Client: The target is GvpG, a gas vesicle protein from Flavobterium. The site is a mostly helical surface with many acidic side chains, a small hydrophobic patch and a stretch of loop. The binder is a nanobody.

Target sequence: MVKTQLQEVFGKLSPYVKNRVMPVIDILLERAEDLDSMNRKDNVDYYEDELESIMKEVRKIKYIEDQWQIMNAKLKNN

Starting nanobody: ELQLVESGGGLVQAGGSLTVSCAASGFPISLTHMGWSRQAPGKERELVAGIDPRGKTNYADTVKGRFTISRDNAKNTLYLQMNSLKPEDTAMYYCARGRLTGPNGRYLYLYWGQGTQVTVSG

Folding the sequences together gives this model.
Amino acid sequence: MVKTQLQEVFGKLSPYVKNRVMPVIDILLERAEDLDSMNRKDNVDYYEDELESIMKEVRKIKYIEDQWQIMNAKLKNN
Amino acid sequence: ELQLVESGGGLVQAGGSLTVSCAASGFPISLTHMGWSRQAPGKERELVAGIDPRGKTNYADTVKGRFTISRDNAKNTLYLQMNSLKPEDTAMYYCARGRLTGPNGRYLYLYWGQGTQVTVSG
Repeated sequence: MVKTQLQEVFGKLSPYVKNRVMPVIDILLERAEDLDSMNRKDNVDYYEDELESIMKEVRKIKYIEDQWQIMNAKLKNN
Repeated sequence: ELQLVESGGGLVQAGGSLTVSCAASGFPISLTHMGWSRQAPGKERELVAGIDPRGKTNYADTVKGRFTISRDNAKNTLYLQMNSLKPEDTAMYYCARGRLTGPNGRYLYLYWGQGTQVTVSG
């Protein structure tokens, strides 16, 4: 289930980042739910294109989290 | 909060052109399915045009070839360019955010704006 995998990824986000990107998260979970509900065998090209489009946005969110973790670590340790 | 605000409606002569706009706030329109619908007095609301996150567009048969949906992601604004207008295009035009339940599924619209009136005379 794509939706479940994304929920696990988003559950690991810091509260600060999660709050700022919540509208994007909500949209991506809706799109993942639609993917999970379709017959993949009948729609392979659509499924793979949509999944890659979703994952591109997930990677942007992960980049934001990584930058925040780096900044937060610098403030606490140095 | 989520908000859709339509503008650009008005009175236009048959055969003329008009562009309506929808300014969205609270979410990025580039990441969700967006669309235009219209409703004439005493009639049911009908879907006119849609655009998906990848930029793929669709149109009702009644407007195909005359109307163009587009968006400016930097302004978070949706557009409907209407050409060769007819009196039967007279309606309140609504911007919408929705979901597509698969490549051949139906649109489920979650949010609607207040609408902008388009009136085609002649």

How do the two meet?

Consultant: The structures and outcomes here come from a structural model, so they are plausible predictions that no measurement has verified. Numbering runs sequentially along each chain, without an antibody scheme.

In the binder's CDR1 loop, Phe27, Pro28, Leu31 and Thr32 gather around target Ile27. In CDR2, Pro53 rests against target Arg31 and Arg54 pairs with target Glu50. In CDR3, Arg97 and Arg99 form salt bridges with target acids, while Pro103 lies against target Met38, Asn43 and Tyr46. Each mutant is compared with the baseline, meaning the best design so far.

Client: What does N104P do in CDR3?

Consultant: It ranks better and becomes the baseline. Asn104 has no lasting contact with the target, whereas the proline ring sits against target Asn43 and Tyr46. Binder Leu100 also gains contact with target Asp34 and Tyr46, including a backbone hydrogen bond to Asp34. Proline restricts the backbone, so it may hold the loop in a shape that suits this surface.

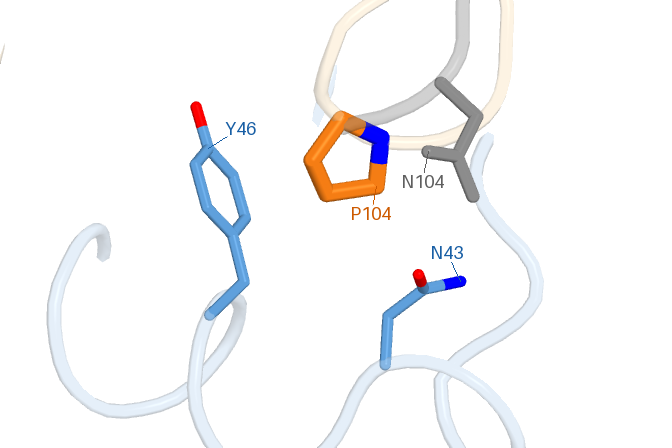
Close-up of N104P, with the old side chain gray, the new one orange, and target Asn43 and Tyr46 blue. Only one of the repeated predictions is pictured each time, with dashes for its possible hydrogen bonds; the description keeps to bonds found in a majority of the models.

Client: And Y109I, further along CDR3?

Consultant: It is predicted to be harmless but no gain, so the baseline stays. Neither side chain engages the target steadily. Binder Leu100 loses its contacts with target Asp34, and binder Pro104 loses target Asn43, which suggests that those particular contacts are dispensable.

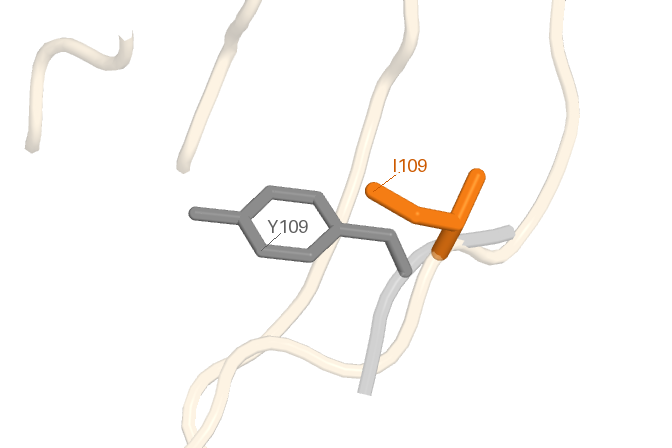
Close-up of Y109I, with no target residue near enough to draw.

Client: What about R54H+R106N+L108R, across CDR2 and CDR3?

Consultant: This is a better predicted binder, and all three mutations are carried forward. Binder Arg54 bridges to target Glu50 and touches Ser53, but also brings its positive charge near target Arg31. His54 hydrogen bonds to Glu50 and rests on target Asp49, plausibly keeping a polar link with less repulsion. Positions 106 and 108 make no stable contact before or after, but the gain cannot be assigned to histidine alone.

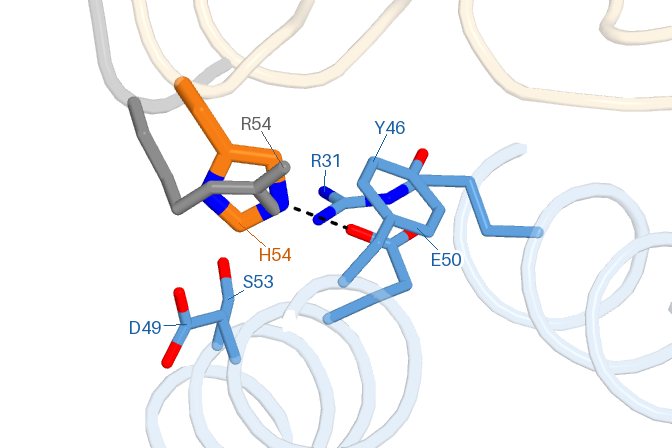
R54H beside target Arg31, Tyr46, Asp49, Glu50 and Ser53.

Client: How does P53Y in CDR2 fare?

Consultant: It is a large predicted loss. Tyrosine keeps proline's contact with target Arg31 and adds hydrogen bonds to target Tyr46 and Glu50, while binder His54 loses target Asp49. The added contacts do not explain the result. Perhaps the loop depends on proline's compact, rigid shape.

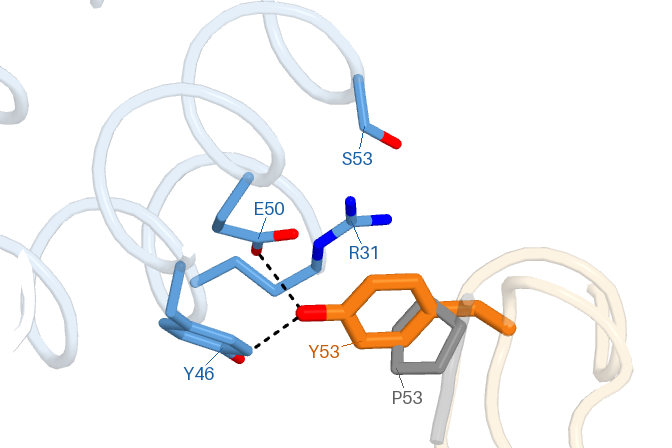
P53Y with target Arg31, Tyr46, Glu50 and Ser53.

Client: And P53D+H54R+R99N?

Consultant: That mutant ranks far worse. Asp53 forms a salt bridge with target Arg31 but sits near the like charge of target Glu50, and Arg54 has the mirror problem, pairing with Glu50 while close to Arg31. In CDR3, Asn99 offers just a hydrogen bond to target Asp34, where arginine bridges to both Glu33 and Asp34. A new bridge from binder Arg108 to Asp34 apparently fails to offset the repulsions and lost pairings.

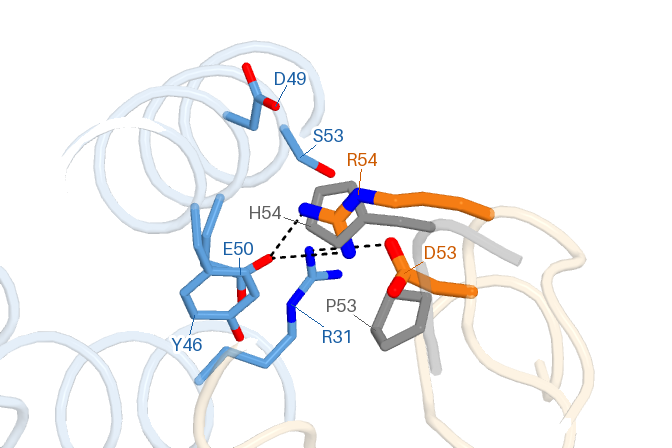
H54R and P53D among target Arg31, Tyr46, Asp49, Glu50 and Ser53.

Client: What happens with P28I+L100P+R108L, in CDR1 and CDR3?

Consultant: It is expected to hurt badly, and the binder can no longer be placed reliably. In the baseline, Pro28 covers target Val24 and Ile27, Leu100 lies against target Asp34 and Tyr46, and Arg108 has no regular partner. Removing one proline and adding another could reshape both loops, though the effects cannot be separated.

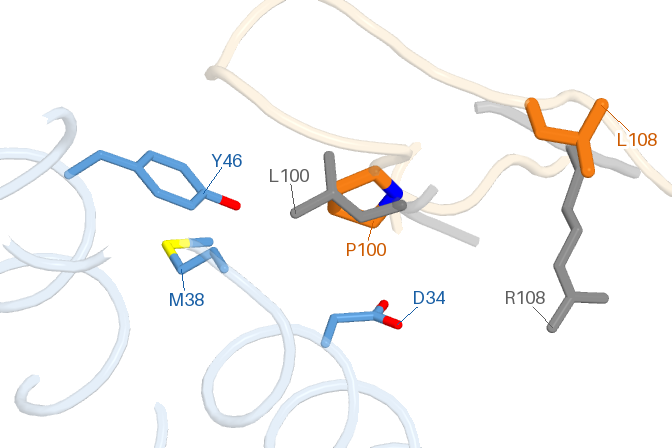
L100P and R108L, with target Asp34, Met38 and Tyr46.

Client: What about R97E alone, in CDR3?

Consultant: It is predicted to be very harmful. Arg97 forms a salt bridge with target Glu30, and with glutamate there the model finds no convincing arrangement. The likely reason is that charge reversal turns an attraction into a repulsion on an already acidic surface.

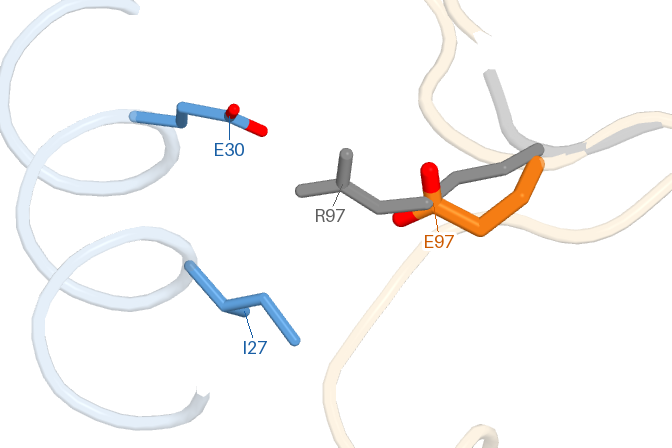
R97E laid onto the earlier design's pose, with target Ile27 and Glu30.

Client: How does P53M compare with the baseline?

Consultant: It ranks worse. Methionine still touches target Arg31, but binder Thr32 loses target Ile27 and binder His54 loses target Asp49. As with tyrosine, keeping the Arg31 contact is insufficient, which suggests that proline helps position the residues around it.

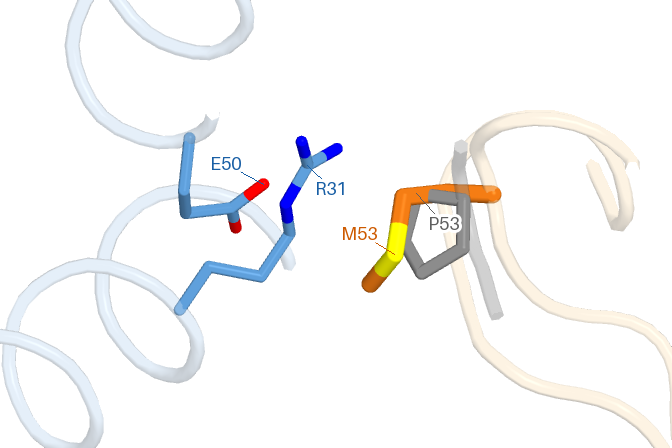
P53M next to target Arg31 and Glu50.

Client: And P28L+L31Y+R97Q?

Consultant: This is a far poorer predicted binder, with no trustworthy placement. Baseline Leu31 fits against target Val24, Ile27 and Glu57 and makes a backbone hydrogen bond to target Arg31. Larger side chains at binder positions 28 and 31 may crowd that patch, while neutral Gln97 cannot form the salt bridge to target Glu30.

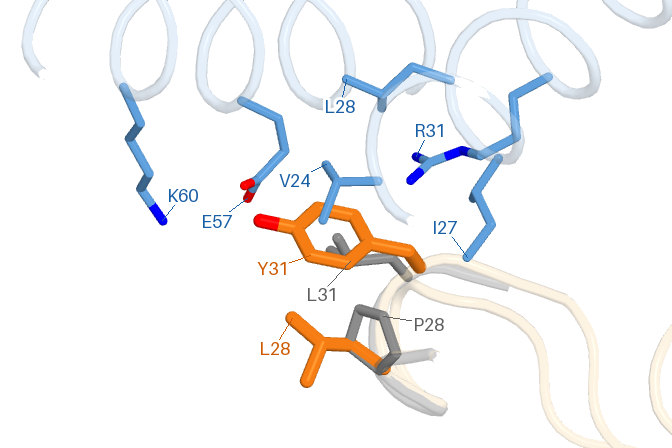
L31Y and P28L laid onto the earlier design's pose, near target Val24, Ile27, Arg31 and Glu57.

Client: What comes of H33F+N58S+Y109I, one mutation in each CDR?

Consultant: A predicted gain, and this mutant becomes the baseline. Binder His33 only grazes target Tyr46, and Phe33 has no consistent contact. Positions 58 and 109 have none before or after, so the contacts do not explain the improvement. Y109I alone is neutral on an earlier baseline, which hints at the other mutations or the combination, possibly acting through loop support.

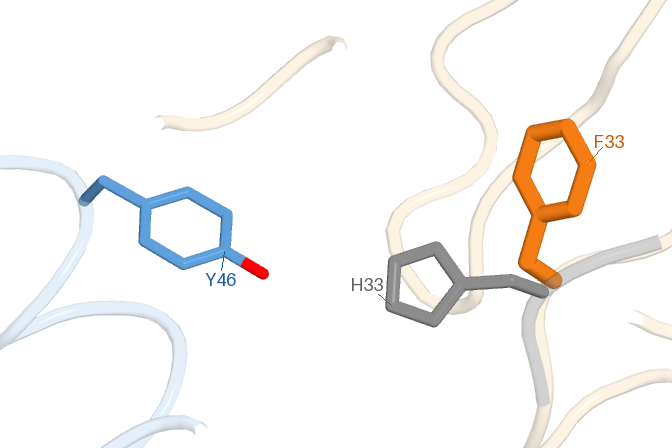
H33F shown with target Tyr46.

Client: How about L31F+R99S+L110I?

Consultant: It ranks far worse, and its position on the target becomes uncertain. Phenylalanine may be too bulky where Leu31 meets target Val24 and Glu57. Serine lacks the reach and charge that let Arg99 pair with target Glu33 and Asp34. Leu110, in CDR3, only brushes target Glu30, although its replacement could contribute too.

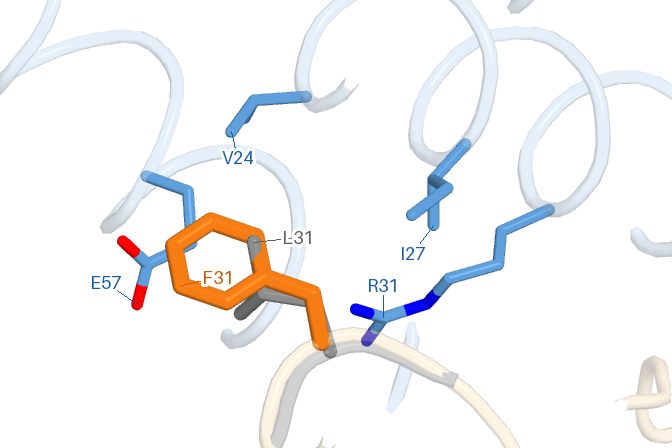
L31F with target Val24, Ile27, Arg31 and Glu57.

Client: What does P103G do in CDR3?

Consultant: It ranks about the same and is not kept. In this baseline Pro103 makes only glancing contact with target Asn43, as does glycine. Binder Leu100 regains its backbone hydrogen bond to target Asp34 without evident benefit, so this proline seems replaceable.

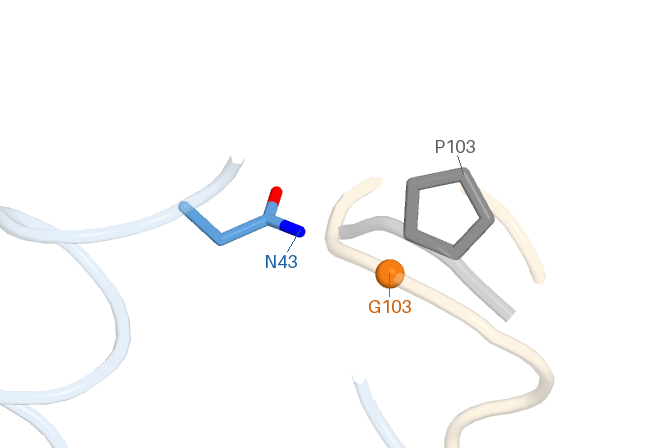
P103G beside target Asn43.

Client: And H54L+R97Y+R99W?

Consultant: Together they are expected to hurt greatly, and no dependable complex emerges. Leucine cannot reproduce the hydrogen bond from His54 to target Glu50. The aromatic residues remove the positive charges facing target Glu30, Glu33 and Asp34, and their bulk is probably a poor substitute on that acidic stretch.

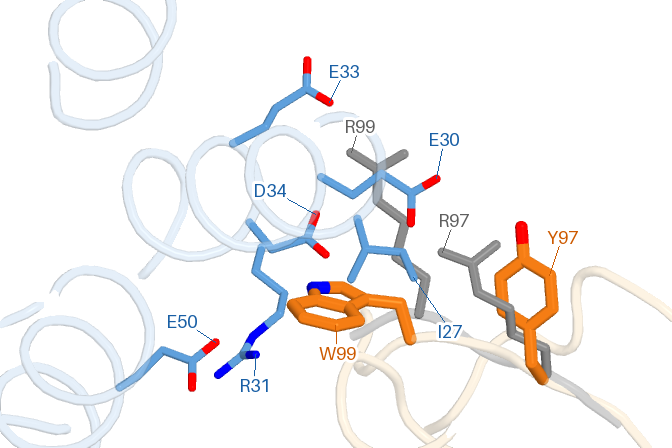
R99W and R97Y laid onto the earlier design's pose, with target residues including Glu30, Glu33 and Asp34.

Client: What is the prediction for L31W+R99H+L110K?

Consultant: A large loss, with the binding geometry unresolved. Tryptophan may overfill the place of Leu31 by target Val24 and Glu57. Histidine is shorter than Arg99 and mostly neutral, so it is unlikely to keep the bridges to target Glu33 and Asp34. Lys110 might complement target Glu30, but it does not rescue this combination.

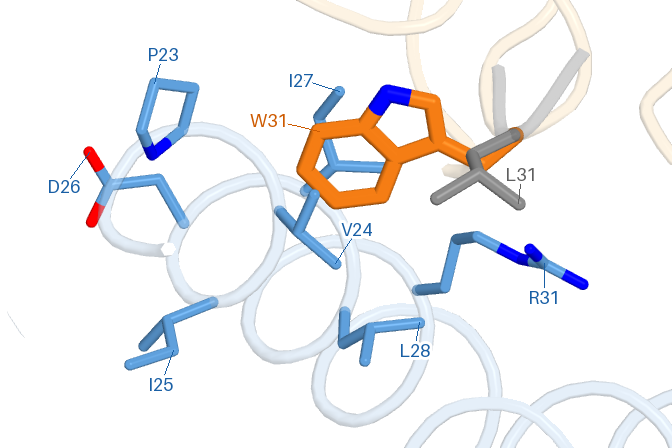
L31W laid onto the earlier design's pose, with target residues including Val24, Ile27 and Arg31.

Client: How does P28I+L100P+P104G do?

Consultant: It is predicted to be very harmful, and the model cannot settle on a placement. All three original residues touch the target: Pro28 at Val24, Leu100 at Asp34 and Tyr46, and Pro104 at Met38, Asn43 and Tyr46. Each mutation also adds or removes a proline, so both packing and backbone shape may suffer.

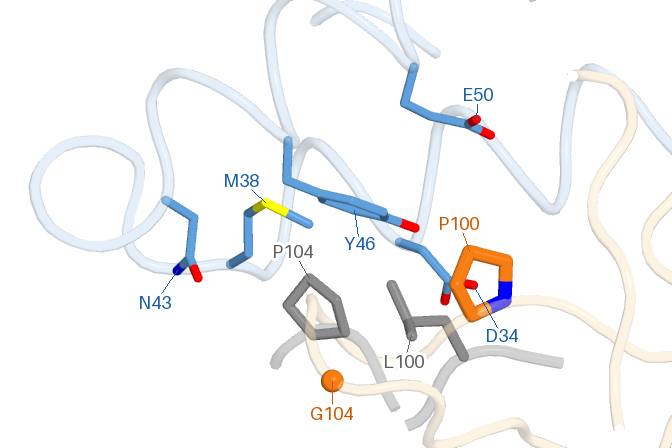
L100P and P104G with target Asp34, Met38, Asn43, Tyr46 and Glu50.

Client: And F27L+P28I+L100F?

Consultant: This mutant ranks far worse. Leu27 keeps the contact with target Ile27, but Ile28 only skims target Val24, where proline sits snugly. Target Ile27 also gains binder Leu31 and loses binder Thr32. Phe100 retains target Asp34 while trading Tyr46 for Met38. All three replacements are hydrophobic, so shape appears to matter beyond greasiness.

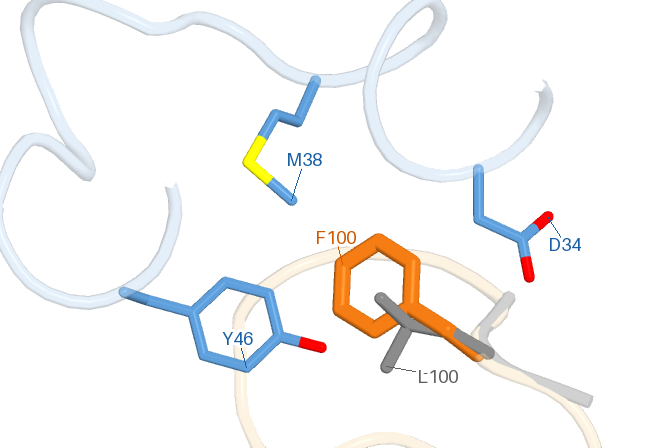
L100F against target Asp34, Met38 and Tyr46.

Client: What about T32Y+P53Q+P104T?

Consultant: It is a much poorer predicted binder, without a reliable docked structure. A bulky ring replaces the small Thr32 beside target Ile27, and the binder gives up the prolines facing target Arg31 and the Met38, Asn43 and Tyr46 patch. The single mutants favor proline at both positions, so looser loops are a plausible cause, though Tyr32 may share the blame.

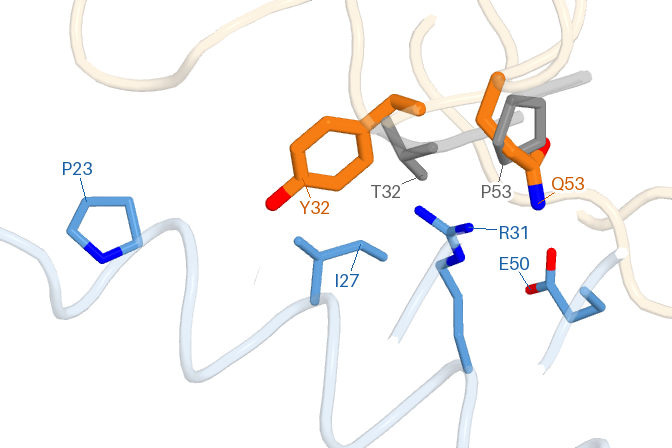
P53Q and T32Y with target Pro23, Ile27, Arg31 and Glu50.

Client: Which design is best overall?

Consultant: The one carrying H33F+R54H+N58S+N104P+R106N+L108R+Y109I. It ranks far better than the start, and its interface is predicted with confidence.

Its sequence: ELQLVESGGGLVQAGGSLTVSCAASGFPISLTFMGWSRQAPGKERELVAGIDPHGKTSYADTVKGRFTISRDNAKNTLYLQMNSLKPEDTAMYYCARGRLTGPPGNYRILYWGQGTQVTVSG

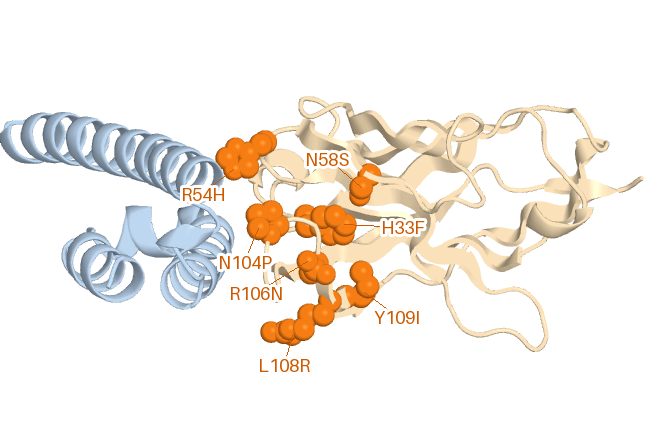
The whole final complex, with the target pale blue, the binder pale orange and the side chains that differ from the start as orange spheres.

Client: So what does this target want from a binder?

Consultant: The predictions favor long, positive side chains facing its acidic stretch: binder Arg97 for target Glu30, and binder Arg99 for target Glu33 and Asp34. Every mutant replacing either ranks far worse, although only position 97 is changed alone.

They also favor compact, rigid residues, with binder Pro53 against target Arg31 and binder Pro104 against target Met38, Asn43 and Tyr46. Both preferences have support from single mutations.

Evidence from combined mutations favors keeping binder Phe27, Pro28, Leu31 and Thr32 over target Val24 and Ile27, and binder Leu100 against target Asp34 and Tyr46. At binder position 54, a polar, mostly neutral histidine appears to suit the opposing charges of target Arg31 and Glu50.

The predictions argue against removing or reversing the charges at binder positions 97 and 99, replacing Pro53, or making combinations that put aromatic bulk at 31 or 32, or proline at 100. Extra contacts alone are not expected to help if they cost loop shape or bring like charges together.